Mutating a minibinder against a Psychrobacter CHC2 zinc finger protein

The starting design is a 75-residue, four-helix minibinder against a CHC2 zinc finger domain-containing protein from Psychrobacter. Its third and fourth helices lie along the target's N-terminal helix, its first helix meets the loop that follows, and its second reaches from that loop to a patch nearer the target's C-terminus. All structures and outcomes here are predictions rather than measurements, so real binding may differ.

Target sequence: MADLIMDYLKKNKQRQASTHQGRLDKSRLPEPRNFYSAYGFTLKGSSGWQMVKCPFHDDAHASMGINRSHGGFKCHACGVSGDLIGFYMQYHQADFKSACNALNINKG

Starting binder sequence: SYMKELIKLAKKNVDSPFSFRYIMYDYGGDYMSDLYDLAMSGFAKENGVKPGNLTNDQMIELAKIIVSVLEEYEQ

Computed backbone of the complex, before any changes:
Amino acid sequence: MADLIMDYLKKNKQRQASTHQGRLDKSRLPEPRNFYSAYGFTLKGSSGWQMVKCPFHDDAHASMGINRSHGGFKCHACGVSGDLIGFYMQYHQADFKSACNALNINKG
Amino acid sequence: SYMKELIKLAKKNVDSPFSFRYIMYDYGGDYMSDLYDLAMSGFAKENGVKPGNLTNDQMIELAKIIVSVLEEYEQ
């Protein structure tokens, strides 16, 4: 790992000067209630954690918390967790760039 | 400088893997997002999982490796 990363940094050094920063805008993310409703979760209220059945394992109990204010999730049974972008990535098996495109947070 | 400020932000967030990832893509631009994708793909393969399926602890480990190499590079 370390040698791979170091070789990349040295080989691509000129990109430091040309790299375009600040390409993402989290304020464009959907509200957690609207986002999770597309996956069949009905969030009640606007703050704190709500427990739901985890879609990422065979869950007989409500083992996954969803935070109503920022949209983060954590399953206490299977251990998957993330922010709202991470939920999209996990559910759709998408990479980060694809998730950002789908969630319309690329500036433009 | 870009690299010194990037390292400062990344190091502050190594234990917050989703904030770390966002910093690498947003503040880092294409130079660091391509680095992150390369490192994530290699690390996921070593751990026998798909990219995006790493555990939080695995993502923290990856973030620490990246910061360590960035600090060495900038020396």

Each candidate mutates the binder and is built on, and compared with, the best design so far.

The first candidate is E72->K, in helix 4, and predicted affinity is essentially unchanged. The glutamate rests against target M6, while the lysine only grazes it. Tolerance of a charge reversal suggests that this contact contributes little. The binder keeps E72.

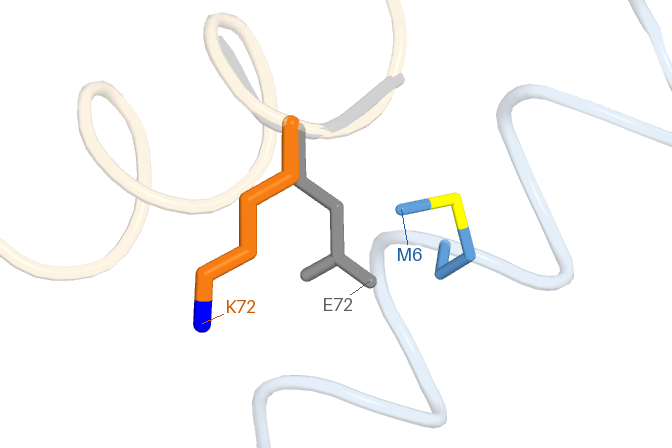
E72->K beside target M6, with the old side chain in gray, the new one in orange and target residues in blue. Only one of the repeated predictions is pictured each time, with dashes for its possible hydrogen bonds; the discussion ignores those that don't recur across predictions.

F18->M, in helix 2, leaves the modelled interaction about as strong as before. Phenylalanine covers target S81, G82 and D83, whereas methionine reaches from D83 to I85, G86, M89 and F96. Binder R21 loses its contact with target M89, so the flexible chain may just trade one set of contacts for another. F18 stays.

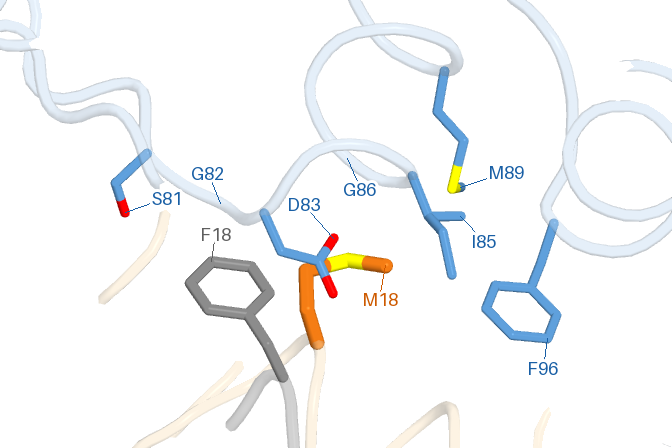
F18->M with target S81, G82, D83, I85, G86, M89 and F96.

Pairing Y2->F in helix 1 with Y31->V in helix 3 gives a large predicted loss. Binder Y31 lies against target Y8, N12, R15 and Q16 and hydrogen bonds to the backbone of L9. Valine, short and without a hydroxyl, loses that bond, the N12 contact and a backbone hydrogen bond to target T19. Meanwhile, binder position 2 moves from target Q16, T19 and Q21 to T19 and H20. This candidate alone cannot separate the two mutations, and the pair is dropped.

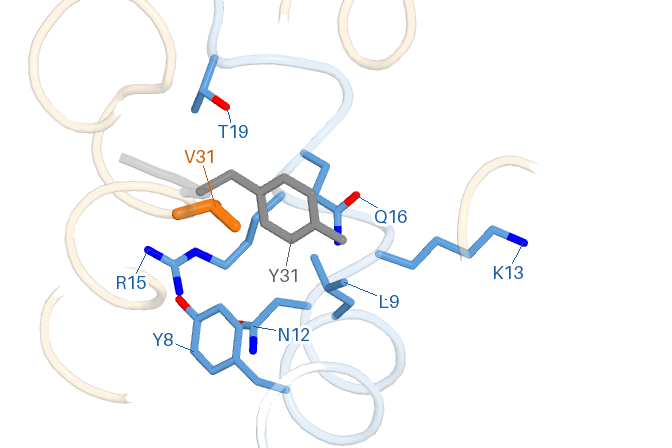
Y31->V with target Y8, L9, N12, K13, R15, Q16 and T19.

With Y2->F alone, predicted affinity rises. Without its hydroxyl, the ring keeps target Q16 but exchanges T19 and Q21 for A17 and H20. Backbone hydrogen bonds to target T19, Q21 and G22 give way to new ones from binder Y25 and G29 to target R23, and binder Y27 settles against target H20. The gain may come from this different fit along the loop, and it points to Y31->V as the likely problem in the previous pair. This becomes the best design so far.

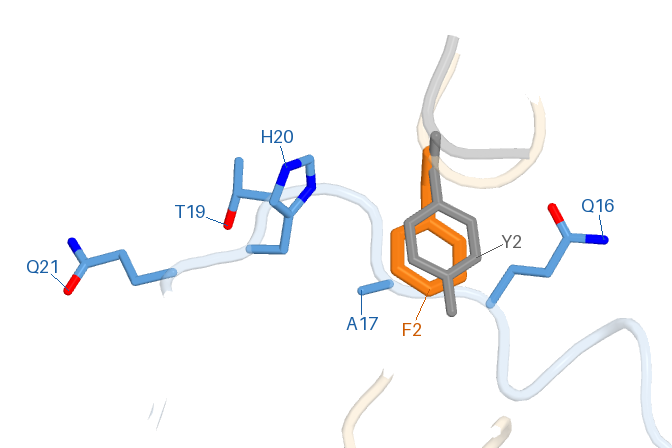
Y2->F with target Q16, A17, T19, H20 and Q21.

F2->K, at the same position, makes the modelled interaction much weaker. Lysine touches only target T19, giving up Q16, A17 and H20, and the bond from binder G29 to target R23 disappears. New hydrogen bonds elsewhere do not compensate. A charged, flexible chain probably supports this loop less well than a flat ring, and F2 is retained.

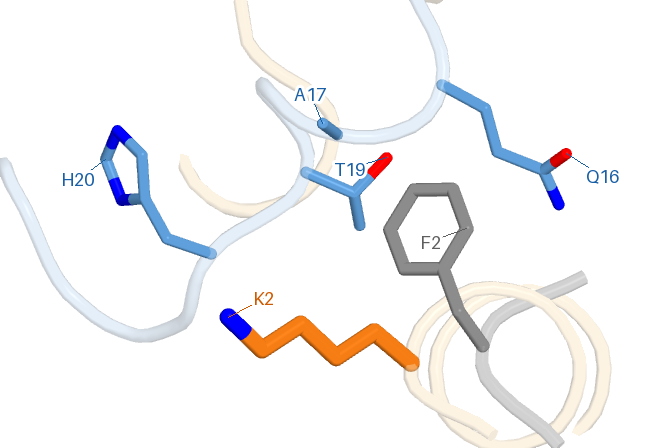
F2->K with target Q16, A17, T19 and H20.

The next candidate carries F18->N, and predicted affinity falls sharply. In the best design so far, the ring lies over target S81 and G82. Asparagine contacts target G82 and D83 and hydrogen bonds to the D83 backbone. Binder R21 also gains a salt bridge to target D83, while binder Y22 loses target I85. Polar groups must shed water to pair up, which may be why these bonds cannot replace a broad nonpolar surface. The mutation is dropped.

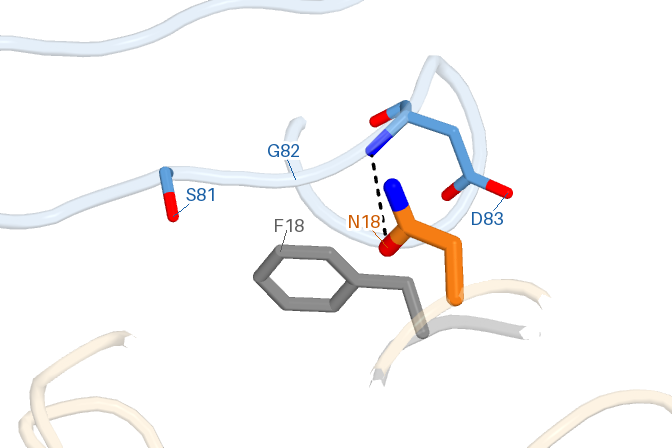
F18->N with target S81, G82 and D83.

Y25->E, in helix 2, brings a large predicted loss. Glutamate keeps the backbone hydrogen bond to target R23, still touches F96, and even adds a salt bridge with R23. However, binder R21 loses target M89 and binder G29 loses its bond to target R23. A carboxylate is probably a poor substitute for an aromatic ring beside target F96, so Y25 stays.

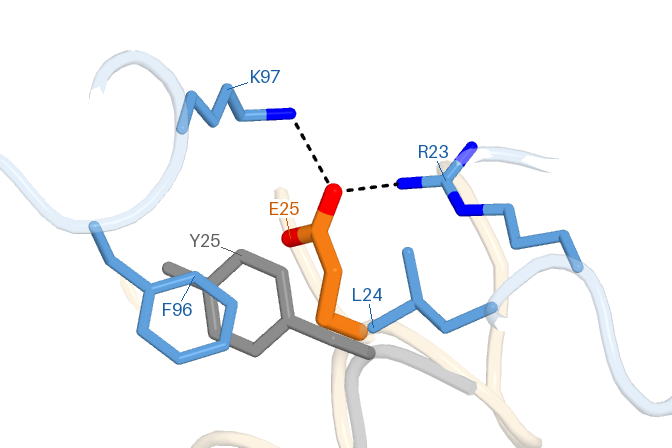
Y25->E with target R23, L24, F96 and K97.

With D34->A, in helix 3, the modelled interaction gets far weaker. Alanine still touches target Y8 but cannot make the aspartate's salt bridge with target R15. The hydrogen bonds from binder G29 and S33 to target R23 also go. The charge pair seems to help position this part of the binder, and D34 is kept.

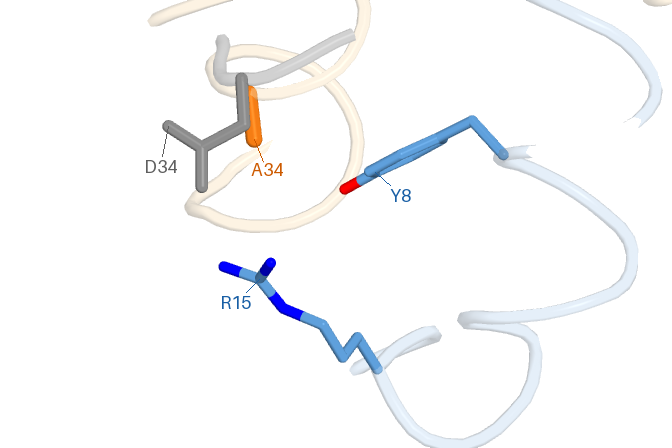
D34->A with target Y8 and R15.

For D26->R, in helix 2, predicted affinity falls steeply. Aspartate fits against target G22 and L24 and hydrogen bonds to the backbone of R23 and L24. The arginine variant cannot be placed reliably, so its contacts are unknown. A small carboxylate is well suited to accepting bonds from backbone NH groups, a job that a long, positive side chain presumably cannot take over. D26 remains.

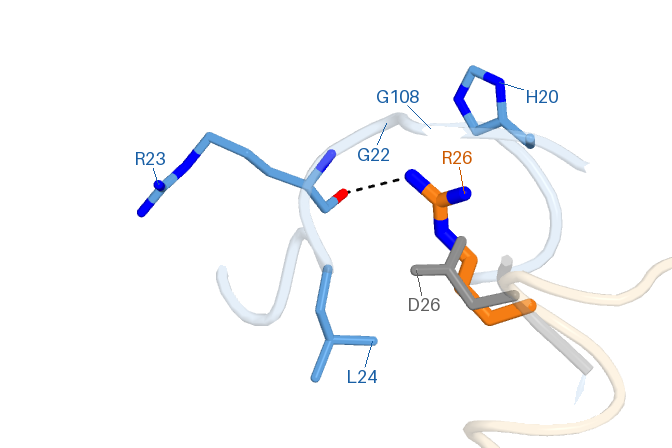
D26->R with target H20, G22, R23, L24 and G108.

L38->F, in helix 3, produces a large predicted loss. Both side chains contact target L4 and Y8, so the local contacts do not explain the result. Further away, binder M3 loses target Q16, and binder Y31 and G29 lose backbone hydrogen bonds to target Y8 and R23, respectively. The bulkier ring may shift how the helices meet. Leucine stays.

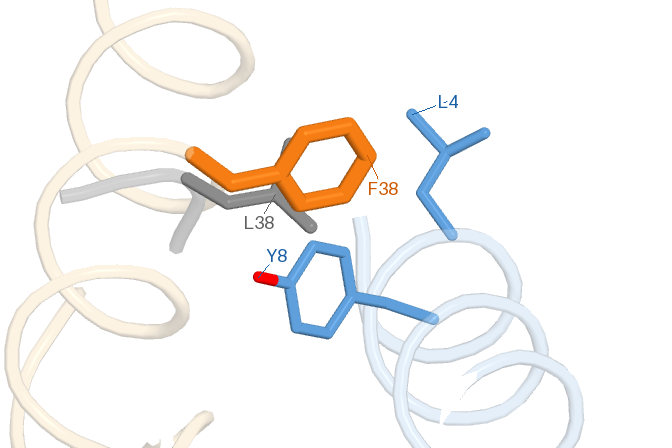
L38->F with target L4 and Y8.

S33->G, also in helix 3, weakens the modelled interaction greatly. Serine hydrogen bonds to target R23, while glycine makes no lasting contact, and the backbone bonds from binder Y25 and G29 to that arginine vanish too. Serine may hold the arginine in place for its other partners, and glycine could also loosen the helix. The binder keeps S33.

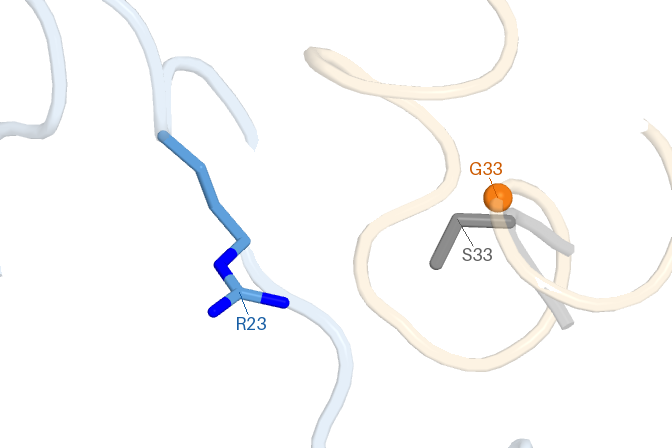
S33->G with target R23.

With Y22->E, in helix 2, predicted affinity falls a long way. Tyrosine lies across target L24, K26 and I85. Glutamate replaces all of this with a salt bridge to K26, and binder G29 and S33 lose their bonds to target R23. The charge pair apparently cannot make up for uncovering the leucine and isoleucine, so Y22 stays.

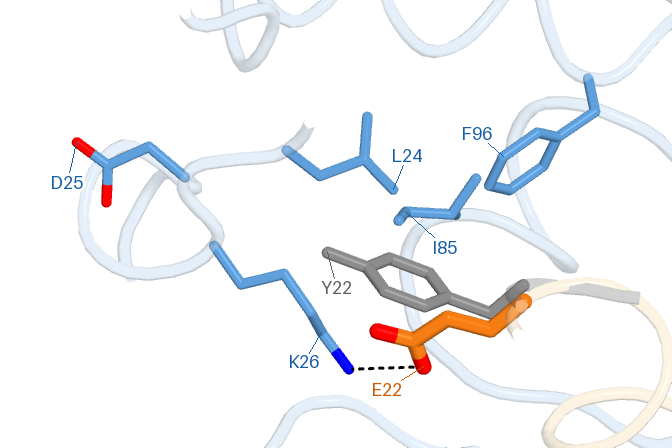
Y22->E with target L24, D25, K26, I85 and F96.

D26->Y comes next, with a large predicted loss. This variant has no trustworthy bound arrangement from which to read new contacts. Since arginine and tyrosine differ in charge but are both much larger than aspartate, the backbone of target R23 and L24 seems to call for a compact hydrogen bond acceptor. D26 is again retained.

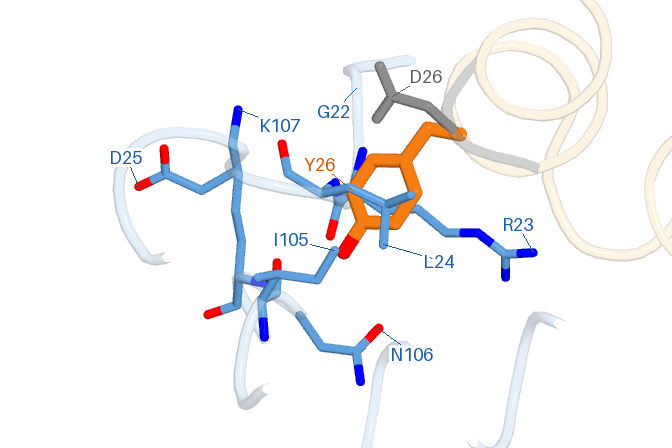
D26->Y, laid onto the earlier design's pose, with target G22, R23, L24, D25, I105, N106 and K107.

L38->K makes the modelled interaction much weaker. Lysine keeps target Y8 but loses L4, and binder Y22 and Y27 lose target I85 and H20, respectively. A new hydrogen bond from binder D34 to target Y8 does not rescue it. Taken with the phenylalanine result, this suggests a site that needs both leucine's nonpolar character and its shape. L38 stays.

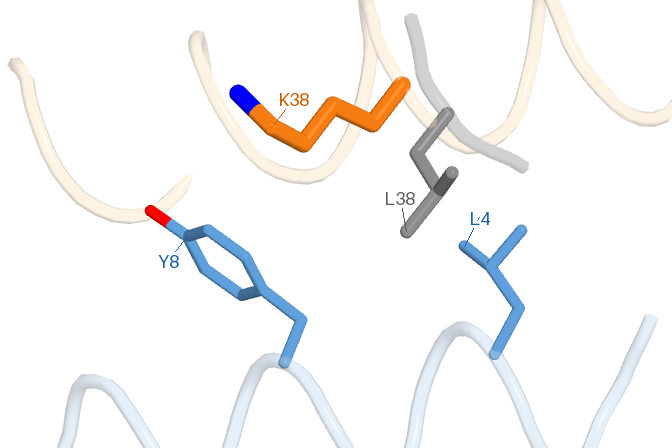
L38->K with target L4 and Y8.

V69->T, in helix 4, gives a predicted gain. Valine touches target A2, I5 and M6, and threonine, similar in shape but with a hydroxyl in place of a methyl, keeps I5 and M6. Elsewhere, binder R21 gains a salt bridge with target D83. No hydrogen bond from the threonine to the target appears, so the local contacts leave the gain unexplained. The best design so far now carries F2 and T69.

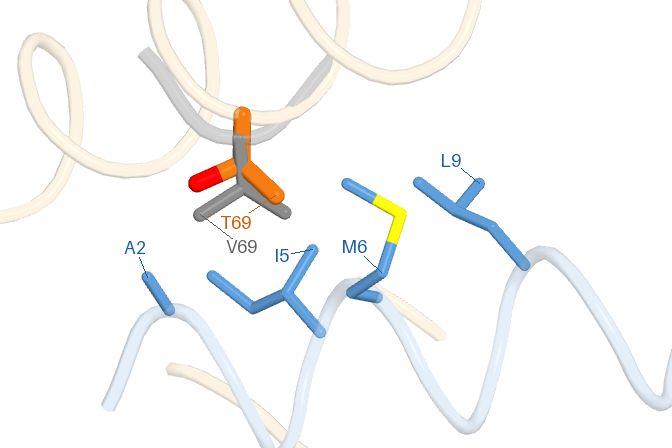
V69->T with target A2, I5, M6 and L9.

When S16->N, in a binder loop, is combined with L70->M, in helix 4, predicted affinity rises. Position 16 has no persistent target contact before or after. Methionine at 70 only brushes target L9, which the leucine sat against, but binder M32 now reaches L9 and binder Y31 gains target K13. Repacking along the target helix may be the benefit, though neither mutation can be credited alone. Both are carried forward.

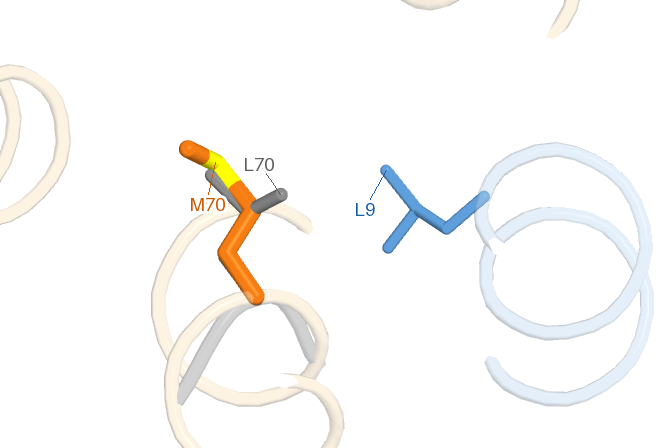
L70->M with target L9.

With F18->I, the modelled interaction gets far weaker. Isoleucine keeps target G82 and D83 but loses S81. Binder D30 also loses a salt bridge with target K97, and binder M32 loses target L9. Since methionine was tolerated earlier and asparagine was not, this site may need reach as well as hydrophobicity, which a shorter, branched chain does not supply. F18 stays.

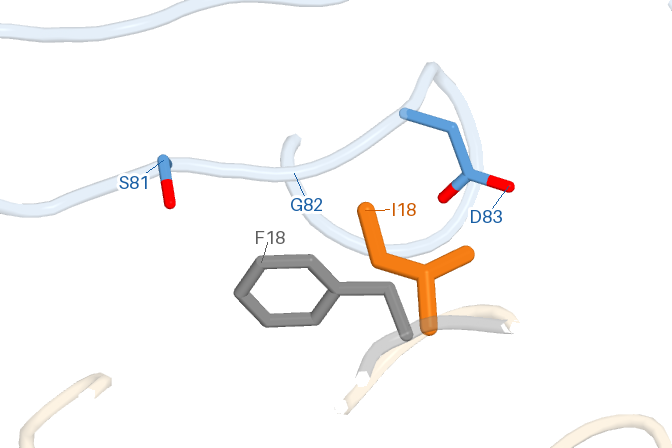
F18->I with target S81, G82 and D83.

The best design overall carries Y2->F, S16->N, V69->T and L70->M. It shows a large predicted gain over the start, and its interface is modelled with confidence.

Final binder sequence: SFMKELIKLAKKNVDNPFSFRYIMYDYGGDYMSDLYDLAMSGFAKENGVKPGNLTNDQMIELAKIIVSTMEEYEQ

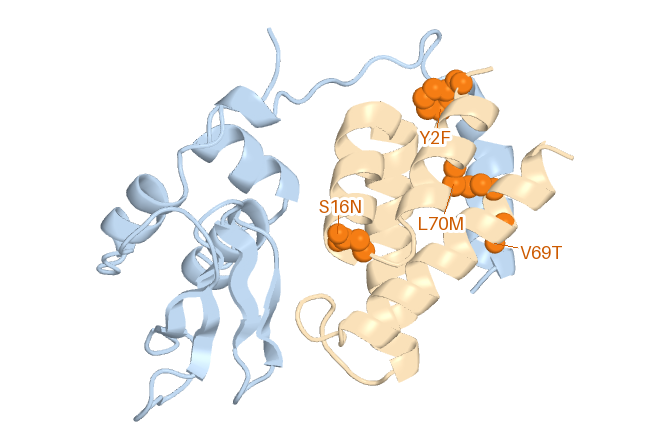
The final complex, with the target in pale blue, the binder in pale orange and side chains that differ from the start as orange spheres.

Along the target's N-terminal helix, the predictions favor a closely fitted binder face: leucine at 38 against target L4 and Y8, aspartate at 34 paired with target R15, and probably tyrosine at 31 reaching the backbone of target L9. Threonine is preferred to valine at binder position 69, and N16 and M70 are supported only as a pair, while position 72 accepts either glutamate or lysine.

At the target's loop, they favor binder F2 against target Q16, A17 and H20, a compact D26 bonded to the backbone of target R23 and L24, and binder S33 bonded to that same arginine. On binder helix 2, they favor broad side chains: phenylalanine, or possibly methionine, at 18 near target D83, tyrosine at 22 over target L24 and I85, and tyrosine at 25 beside target F96. The changes to avoid are bulky residues at binder position 26, a ring or a lysine at 38, stripping the polar groups from 33 or 34, and trading an aromatic contact for a charged or small polar residue, even when that adds a salt bridge or hydrogen bond.